# Swapping side chains on a nanobody against a Rhodococcus DUF6636 protein

The target, a DUF6636 domain-containing protein from Rhodococcus: PVDPARYAAVNDEVGWKSPSGNVYCKLGSTAFSSGCQATDAPVPDGADCDKPPFSADEMSKGFFLDPGKVTPMCFNQGAFGVENAQSLDYNTSISHLGYTCYSRLEAMVCDAGSGHGFVLSMQQATSN

The starting binder, a 122-residue nanobody: QVQLVESGGGVVQAGGSLRLSCAASGSTSNIFVMAWYRQAPGNVRRLVAAILVQNGSTNYEDSVRGRFTISRDNAENTVSLQMNSLKPEDTAIYYCNVRQLLGRGGGTKDSWGQGTQVTVSS

The predicted pose of the binder on its target:
Amino acid sequence: PVDPARYAAVNDEVGWKSPSGNVYCKLGSTAFSSGCQATDAPVPDGADCDKPPFSADEMSKGFFLDPGKVTPMCFNQGAFGVENAQSLDYNTSISHLGYTCYSRLEAMVCDAGSGHGFVLSMQQATSN
Amino acid sequence: QVQLVESGGGVVQAGGSLRLSCAASGSTSNIFVMAWYRQAPGNVRRLVAAILVQNGSTNYEDSVRGRFTISRDNAENTVSLQMNSLKPEDTAIYYCNVRQLLGRGGGTKDSWGQGTQVTVSS
């Protein structure tokens, strides 16, 4: 596990990117402030990504994390970008505010506790 | 700068209703989330309800689910909280919150209102 202070952003937030740059993630204490989004990923089940004026191809894919809840999303904005985001090296993890995310070669995997979480990569966008 | 003006607080009997309103003005571009928080004496400020501007998705504290409804007026950057079936434990200062995206790679900025008192008497 890495020291979350290395990834500090504003206030109590931490943020990072995957080594490939495909996935951006942030963890924070306010609603809709935690999660990951990927430029390239499948549309997650339950996300409504074909609403005008945007199509699924025009949006990034990912998930919000909240206490006891994972919400699949297509994003029309960069919700989890931080300036000069550092990479979370493969085979490392970060824990902050009760969330844990693992940077794996095959995917970013985040756990919100209580059995909820997601897997996000170019090939997979699933949650439980 | 975003300026937030809350209204609608006050004193109400248990079982009653109140509607809080918050208008955002000033530099309101890129508003991403609008929310209501509350703080009872001696406690930290905690989320009551939030609404995502992109698609209207909502998030509620468990104790208010089914009693409170957050809504947003897309045209006016106004967020409201309809509070029904009020209980004495809902007594708190209620704060409006707006989160803006600061553009590519710049993160987010939270703005807060001054708060409006809600008091629910038995």

The site combines target strands carrying F64, D66, K69, M73 and C74 with target loops carrying E13, T30 to S33, N76 to A79, and G81 to E83. All three binder CDRs take part, along with some framework. Numbering runs sequentially along each chain, not by an antibody scheme.

Every structure and binding effect here is computed, and none is measured. Each variant is built on and compared with the best design so far, called the template.

1. The L52Q variant's affinity is estimated to be lower than the starting design's. In CDR2, L52 rests against the target's F32, F64 and M73, while the glutamine version has no reliable modelled pose. A polar amide is probably a poor partner for two aromatic rings and a methionine, so leucine stays.

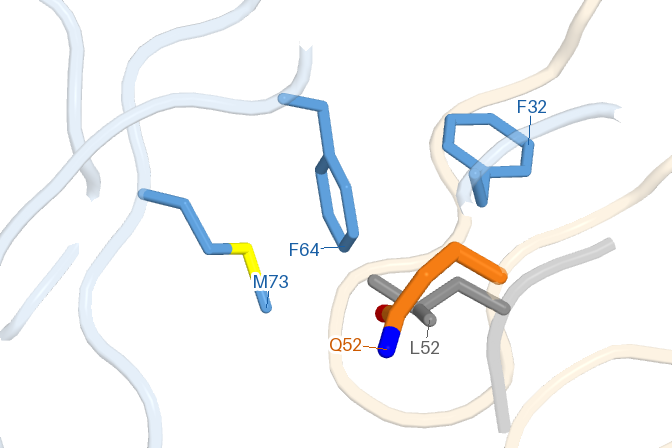
L52Q beside target F32, F64 and M73, with the old side chain in gray, the new one in orange and target residues in blue. Only one of the repeated predictions is pictured each time, with dashes for its possible hydrogen bonds; the description keeps to bonds found in a majority of the models.

2. The G105S form is predicted to grip the target about as tightly as the template. This CDR3 glycine only grazes target V82 and E83, and serine makes a backbone-to-backbone hydrogen bond with V82. Such a bond needs no particular side chain and brings no clear benefit here, so the swap is dropped.

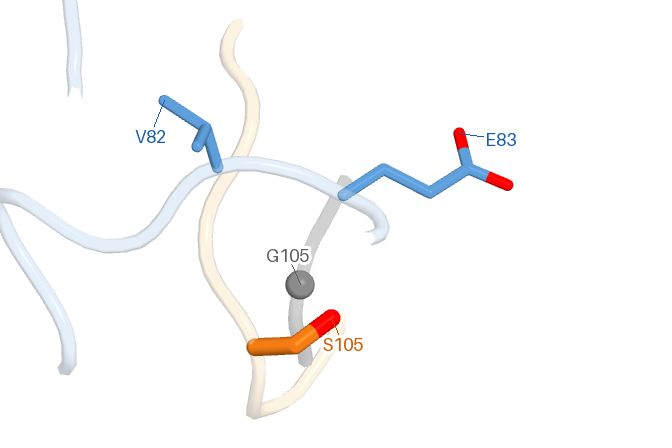
G105S with target V82 and E83.

3. V33I is expected to weaken the complex greatly. V33, in CDR1, sits against the target's F32, and with isoleucine the binder finds no dependable pose. The swap adds just one carbon, which suggests there is very little spare room beside that ring. Valine stays.

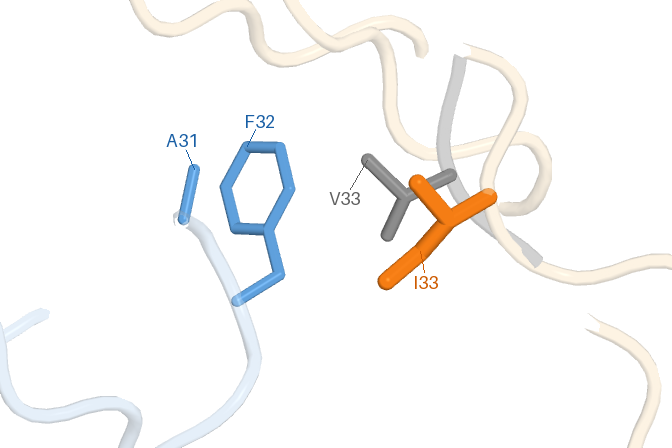
V33I with target A31 and F32.

4. According to the prediction, T108Y makes the binder better at holding the target. The CDR3 threonine hardly reaches target V10, E13 and K26, whereas tyrosine lies against V10 and E13 and hydrogen-bonds to E13. A long ring with a polar tip seems well suited to spanning this gap. This variant becomes the template.

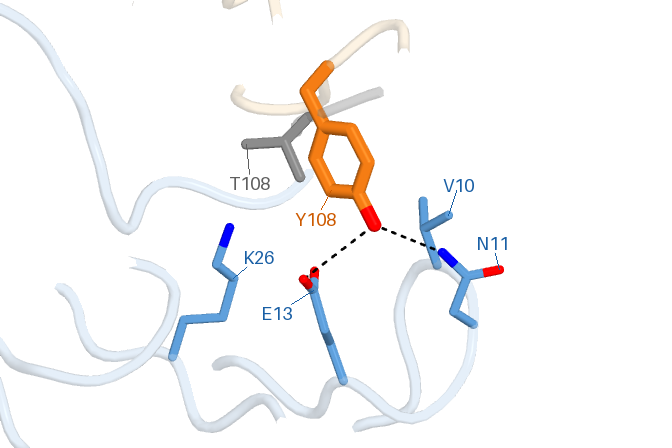
T108Y with target V10, N11, E13 and K26.

5. For G106A, the predicted outcome is essentially unchanged affinity. The CDR3 glycine brushes target G81, V82 and E83, and alanine keeps no lasting contact. Those light touches apparently count for little, and the template is unchanged.

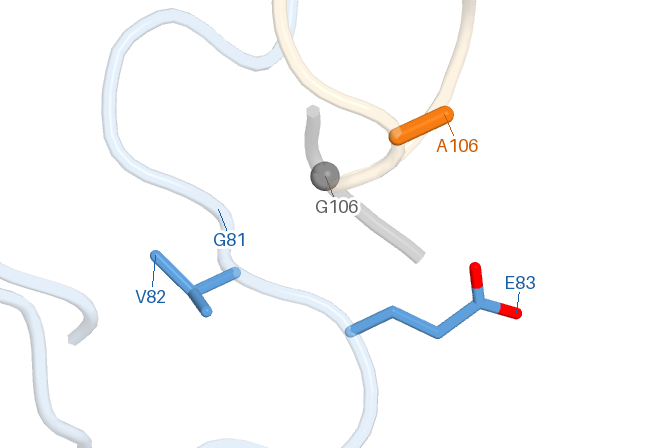
G106A with target G81, V82 and E83.

6. The L101V variant's affinity is estimated to be close to the template's. L101, in CDR3, leans on target Q77, while the shorter valine only skims Q77 and G78. Packing against this polar loop seems to contribute little. The template keeps leucine.

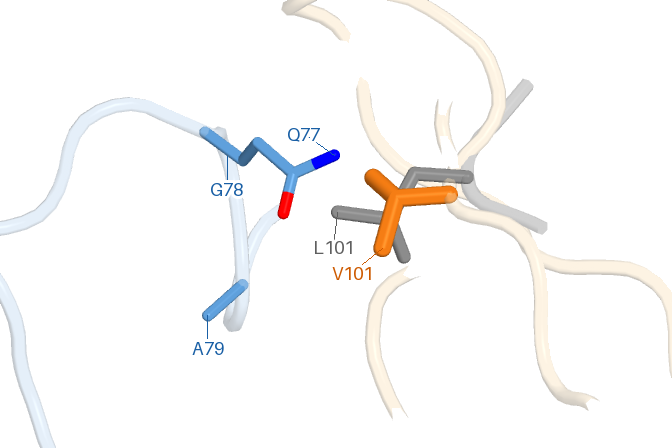
L101V with target Q77, G78 and A79.

7. The F32Y+N59L+Y108T form is predicted to grip the target more tightly. In CDR1, the binder's F32 touches target F64 and A79, and tyrosine keeps only F64. In CDR2, N59 meets target A31 and F32, and leucine extends that contact to D66 and K69. Restoring T108 gives up the tyrosine's packing and hydrogen bond.

Elsewhere, the binder's framework Y37 gains contact with target T30 and a hydrogen bond to the A31 backbone. The binder's T58 gains a backbone hydrogen bond to target K69, while its S57 leaves target F32. This comparison cannot credit any single swap, and all three enter the template.

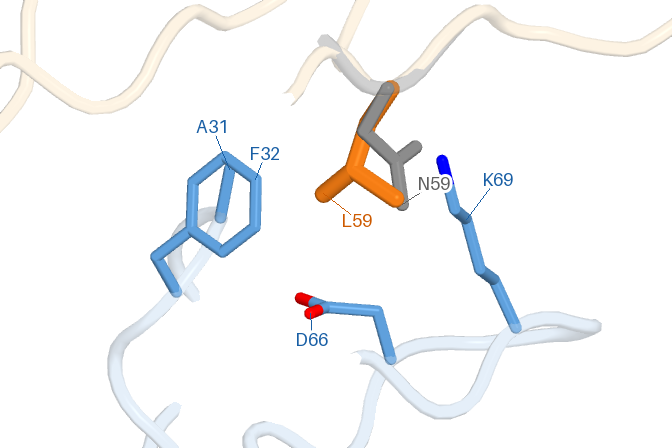
N59L with target A31, F32, D66 and K69, the old binder laid onto the new pose.

8. A50D is expected to weaken the complex severely. The small CDR2 alanine lies against the target's F32, and the aspartate version yields no trustworthy pose. The likely cost is burying a larger, charged group against an aromatic ring, away from water. Alanine stays.

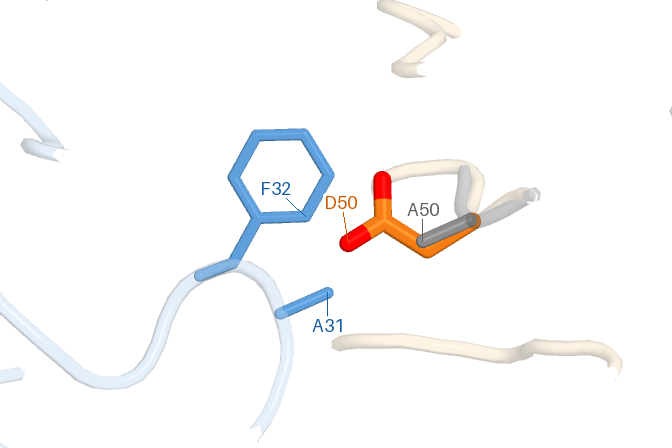
A50D with target A31 and F32, the variant laid onto the template's pose.

9. According to the prediction, R99K improves the binder's hold on the target. In CDR3, arginine forms a salt bridge with target E13, hydrogen-bonds to T30 and rests on S33. Lysine keeps the T30 and S33 contacts but loses the salt bridge, so the contacts do not explain the gain. Its slimmer tip may simply fit this loop more easily. K99 joins the template.

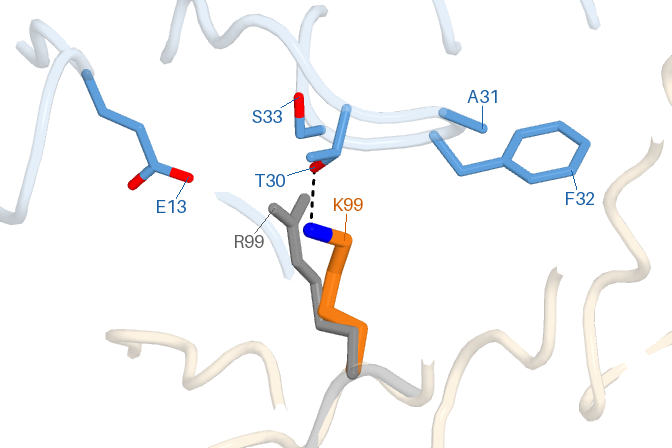
R99K with target E13, T30, A31, F32 and S33.

10. For L59N+K99R+R104D, the predicted outcome is a large loss of affinity. Of the leucine's partners on the target, A31, F32, D66 and K69, asparagine retains only F32. R99 keeps T30 and S33 and adds hydrogen bonds to the target backbone at A31 and F32. CDR3 position 104 has no stable contact with either side chain. The extra bonds do not rescue the combination, and it is set aside.

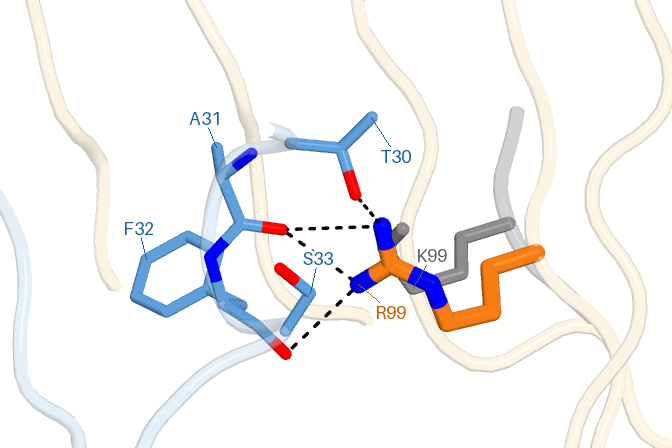
K99R with target T30, A31, F32 and S33.

11. The L59N variant's affinity is estimated to be lower than the template's. Asparagine still touches target F32 and D66, and even hydrogen-bonds to D66, but it loses A31 and K69. This isolates one swap from variant 7 and shows that leucine helps in the current template. Broad nonpolar coverage appears to be worth more here than the hydrogen bond, so L59 stays.

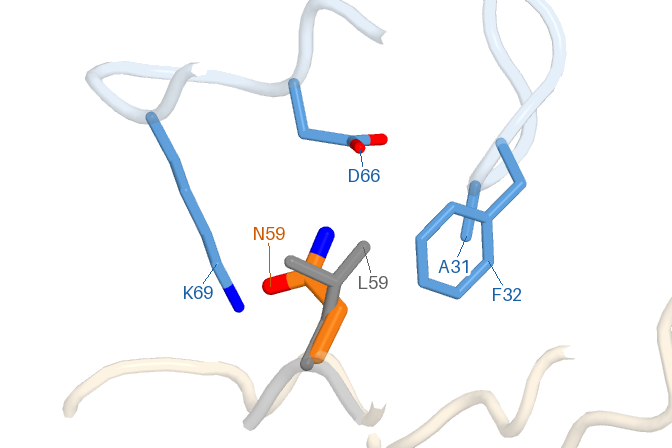
L59N with target A31, F32, D66 and K69.

12. The R104D form is predicted to grip the target about as tightly as the template. Neither side chain makes a lasting contact, which probably explains why a full charge reversal goes unnoticed. It also makes this swap an unlikely main cause of the loss in variant 10. The template keeps arginine.

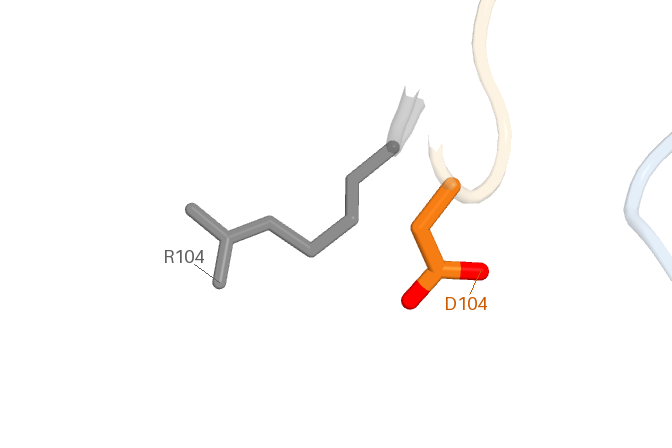
R104D, with no target residue near enough to be drawn.

13. G106A, tried on this newer template, is expected to leave the complex about as strong as before. Glycine now grazes target G78 and G81, and alanine again has no persistent partner. The position tolerates a methyl group in both settings without profiting from it, and glycine stays.

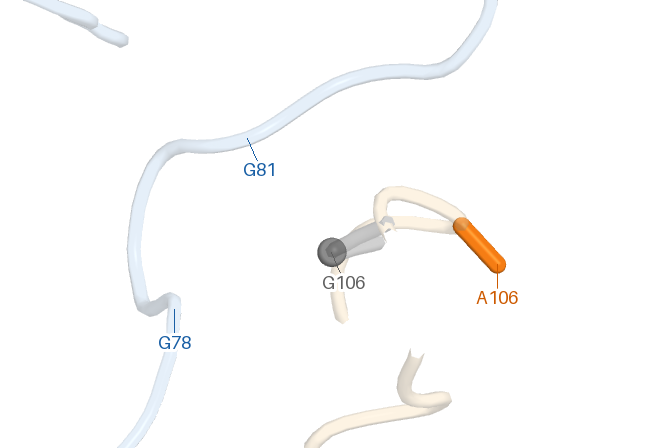
G106A with target G78 and G81.

14. According to the prediction, K99R+R104D+G106A makes the binder worse at holding the target. R99 keeps the T30 and S33 contacts and adds a hydrogen bond to the target's A31 backbone, while D104 and A106 have no regular partners. Since those two swaps are each neutral alone, arginine is the likeliest cause, in line with variant 9. None is kept.

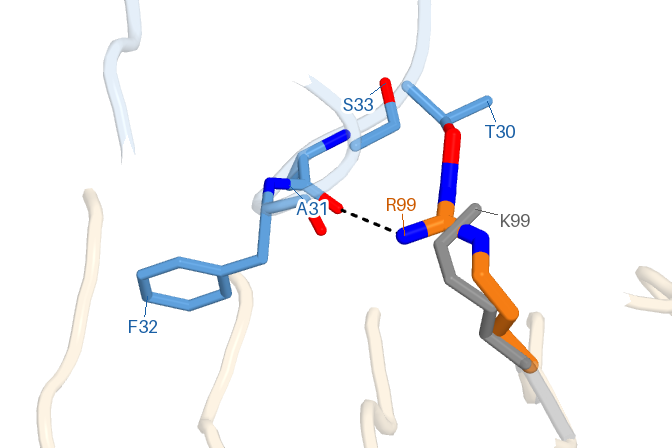
K99R with target T30, A31, F32 and S33.

15. For K99R+G103R+R104D, the predicted outcome is a loss of affinity. R99 regains its salt bridge with target E13 and keeps T30 and S33. CDR3 positions 103 and 104 make no sustained contact before or after, but the binder's G105 loses a backbone hydrogen bond with target E83. Arginine at 99 may again be responsible, though replacing G103 could also reshape the loop. The template stands.

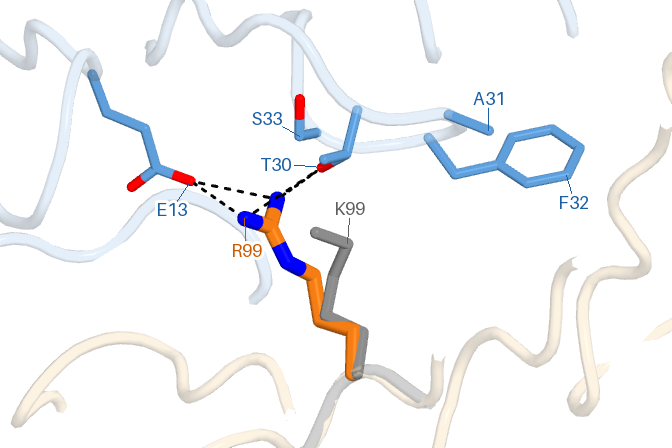
K99R with target E13, T30, A31, F32 and S33.

16. The V33T variant's affinity is estimated to be lower than the template's. Threonine has nearly the shape of valine and still meets target F32, but it trades a methyl for a hydroxyl. The binder's K99 also loses contact with target S33. Together with V33I, this suggests a position that is sensitive to both size and polarity, and valine stays.

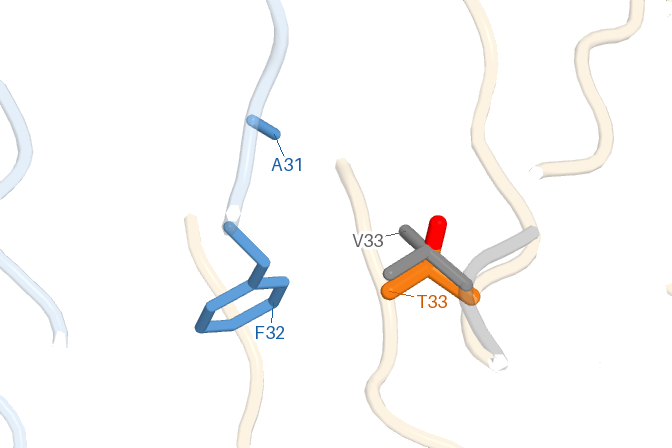
V33T with target A31 and F32.

17. The Q54E+L59N+K99R form is predicted to grip the target far less tightly, and it has no reliable pose. In the template, Q54 in CDR2 rests on target N76 and hydrogen-bonds to the backbone of C74 and N76. Glutamate cannot donate hydrogen bonds as an amide does, which could matter there. However, the variant also gives up the favored L59 and K99, so the cost of Q54E itself is unknown. It is not kept.

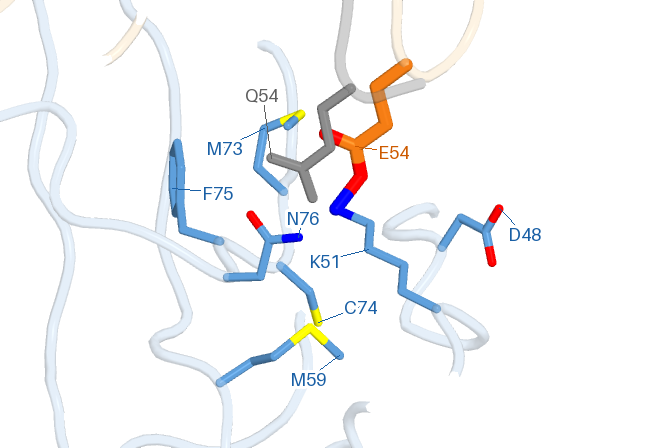
Q54E with target D48, K51, M59, M73, C74, F75 and N76.

The best design overall is variant 9, which differs from the start by F32Y+N59L+R99K. It has a confidently modelled interface and is predicted to bind far better than the starting nanobody.

Its sequence: QVQLVESGGGVVQAGGSLRLSCAASGSTSNIYVMAWYRQAPGNVRRLVAAILVQNGSTLYEDSVRGRFTISRDNAENTVSLQMNSLKPEDTAIYYCNVKQLLGRGGGTKDSWGQGTQVTVSS

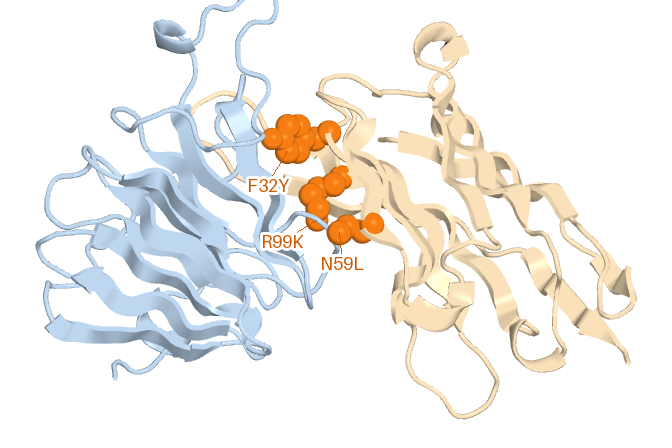
The whole final complex, with the target in pale blue, the binder in pale orange and side chains that differ from the start as orange spheres.

What the predictions favor against this target is, first, a close nonpolar fit around its F32. The binder supplies a valine at 33, a small alanine at 50, and leucines at 52 and 59. L52 also reaches target F64 and M73, while L59 covers A31, D66 and K69. The binder's aromatic residue at 32 meets target F64 and A79 in the final model, though tyrosine's advantage over phenylalanine is never tested alone.

Around that core, the predictions favor lysine over arginine at binder position 99, facing target T30 and S33. The best design also keeps hydrogen bonds from Q54 to the target backbone at C74 and N76, from Y37 to A31, and from the T58 backbone to K69. Its G105 and G107 pair backbone to backbone with target G81 to E83. Tyrosine at 108 helps in an earlier template but is absent from the best design, and the single swaps at 101, 104, 105 and 106 make little difference.

The changes to avoid are polar or charged side chains against the target's F32 and extra bulk at binder position 33. An added hydrogen bond or salt bridge is no guarantee either: at binder positions 59 and 99, the side chain with fewer polar contacts gives the stronger predicted binding.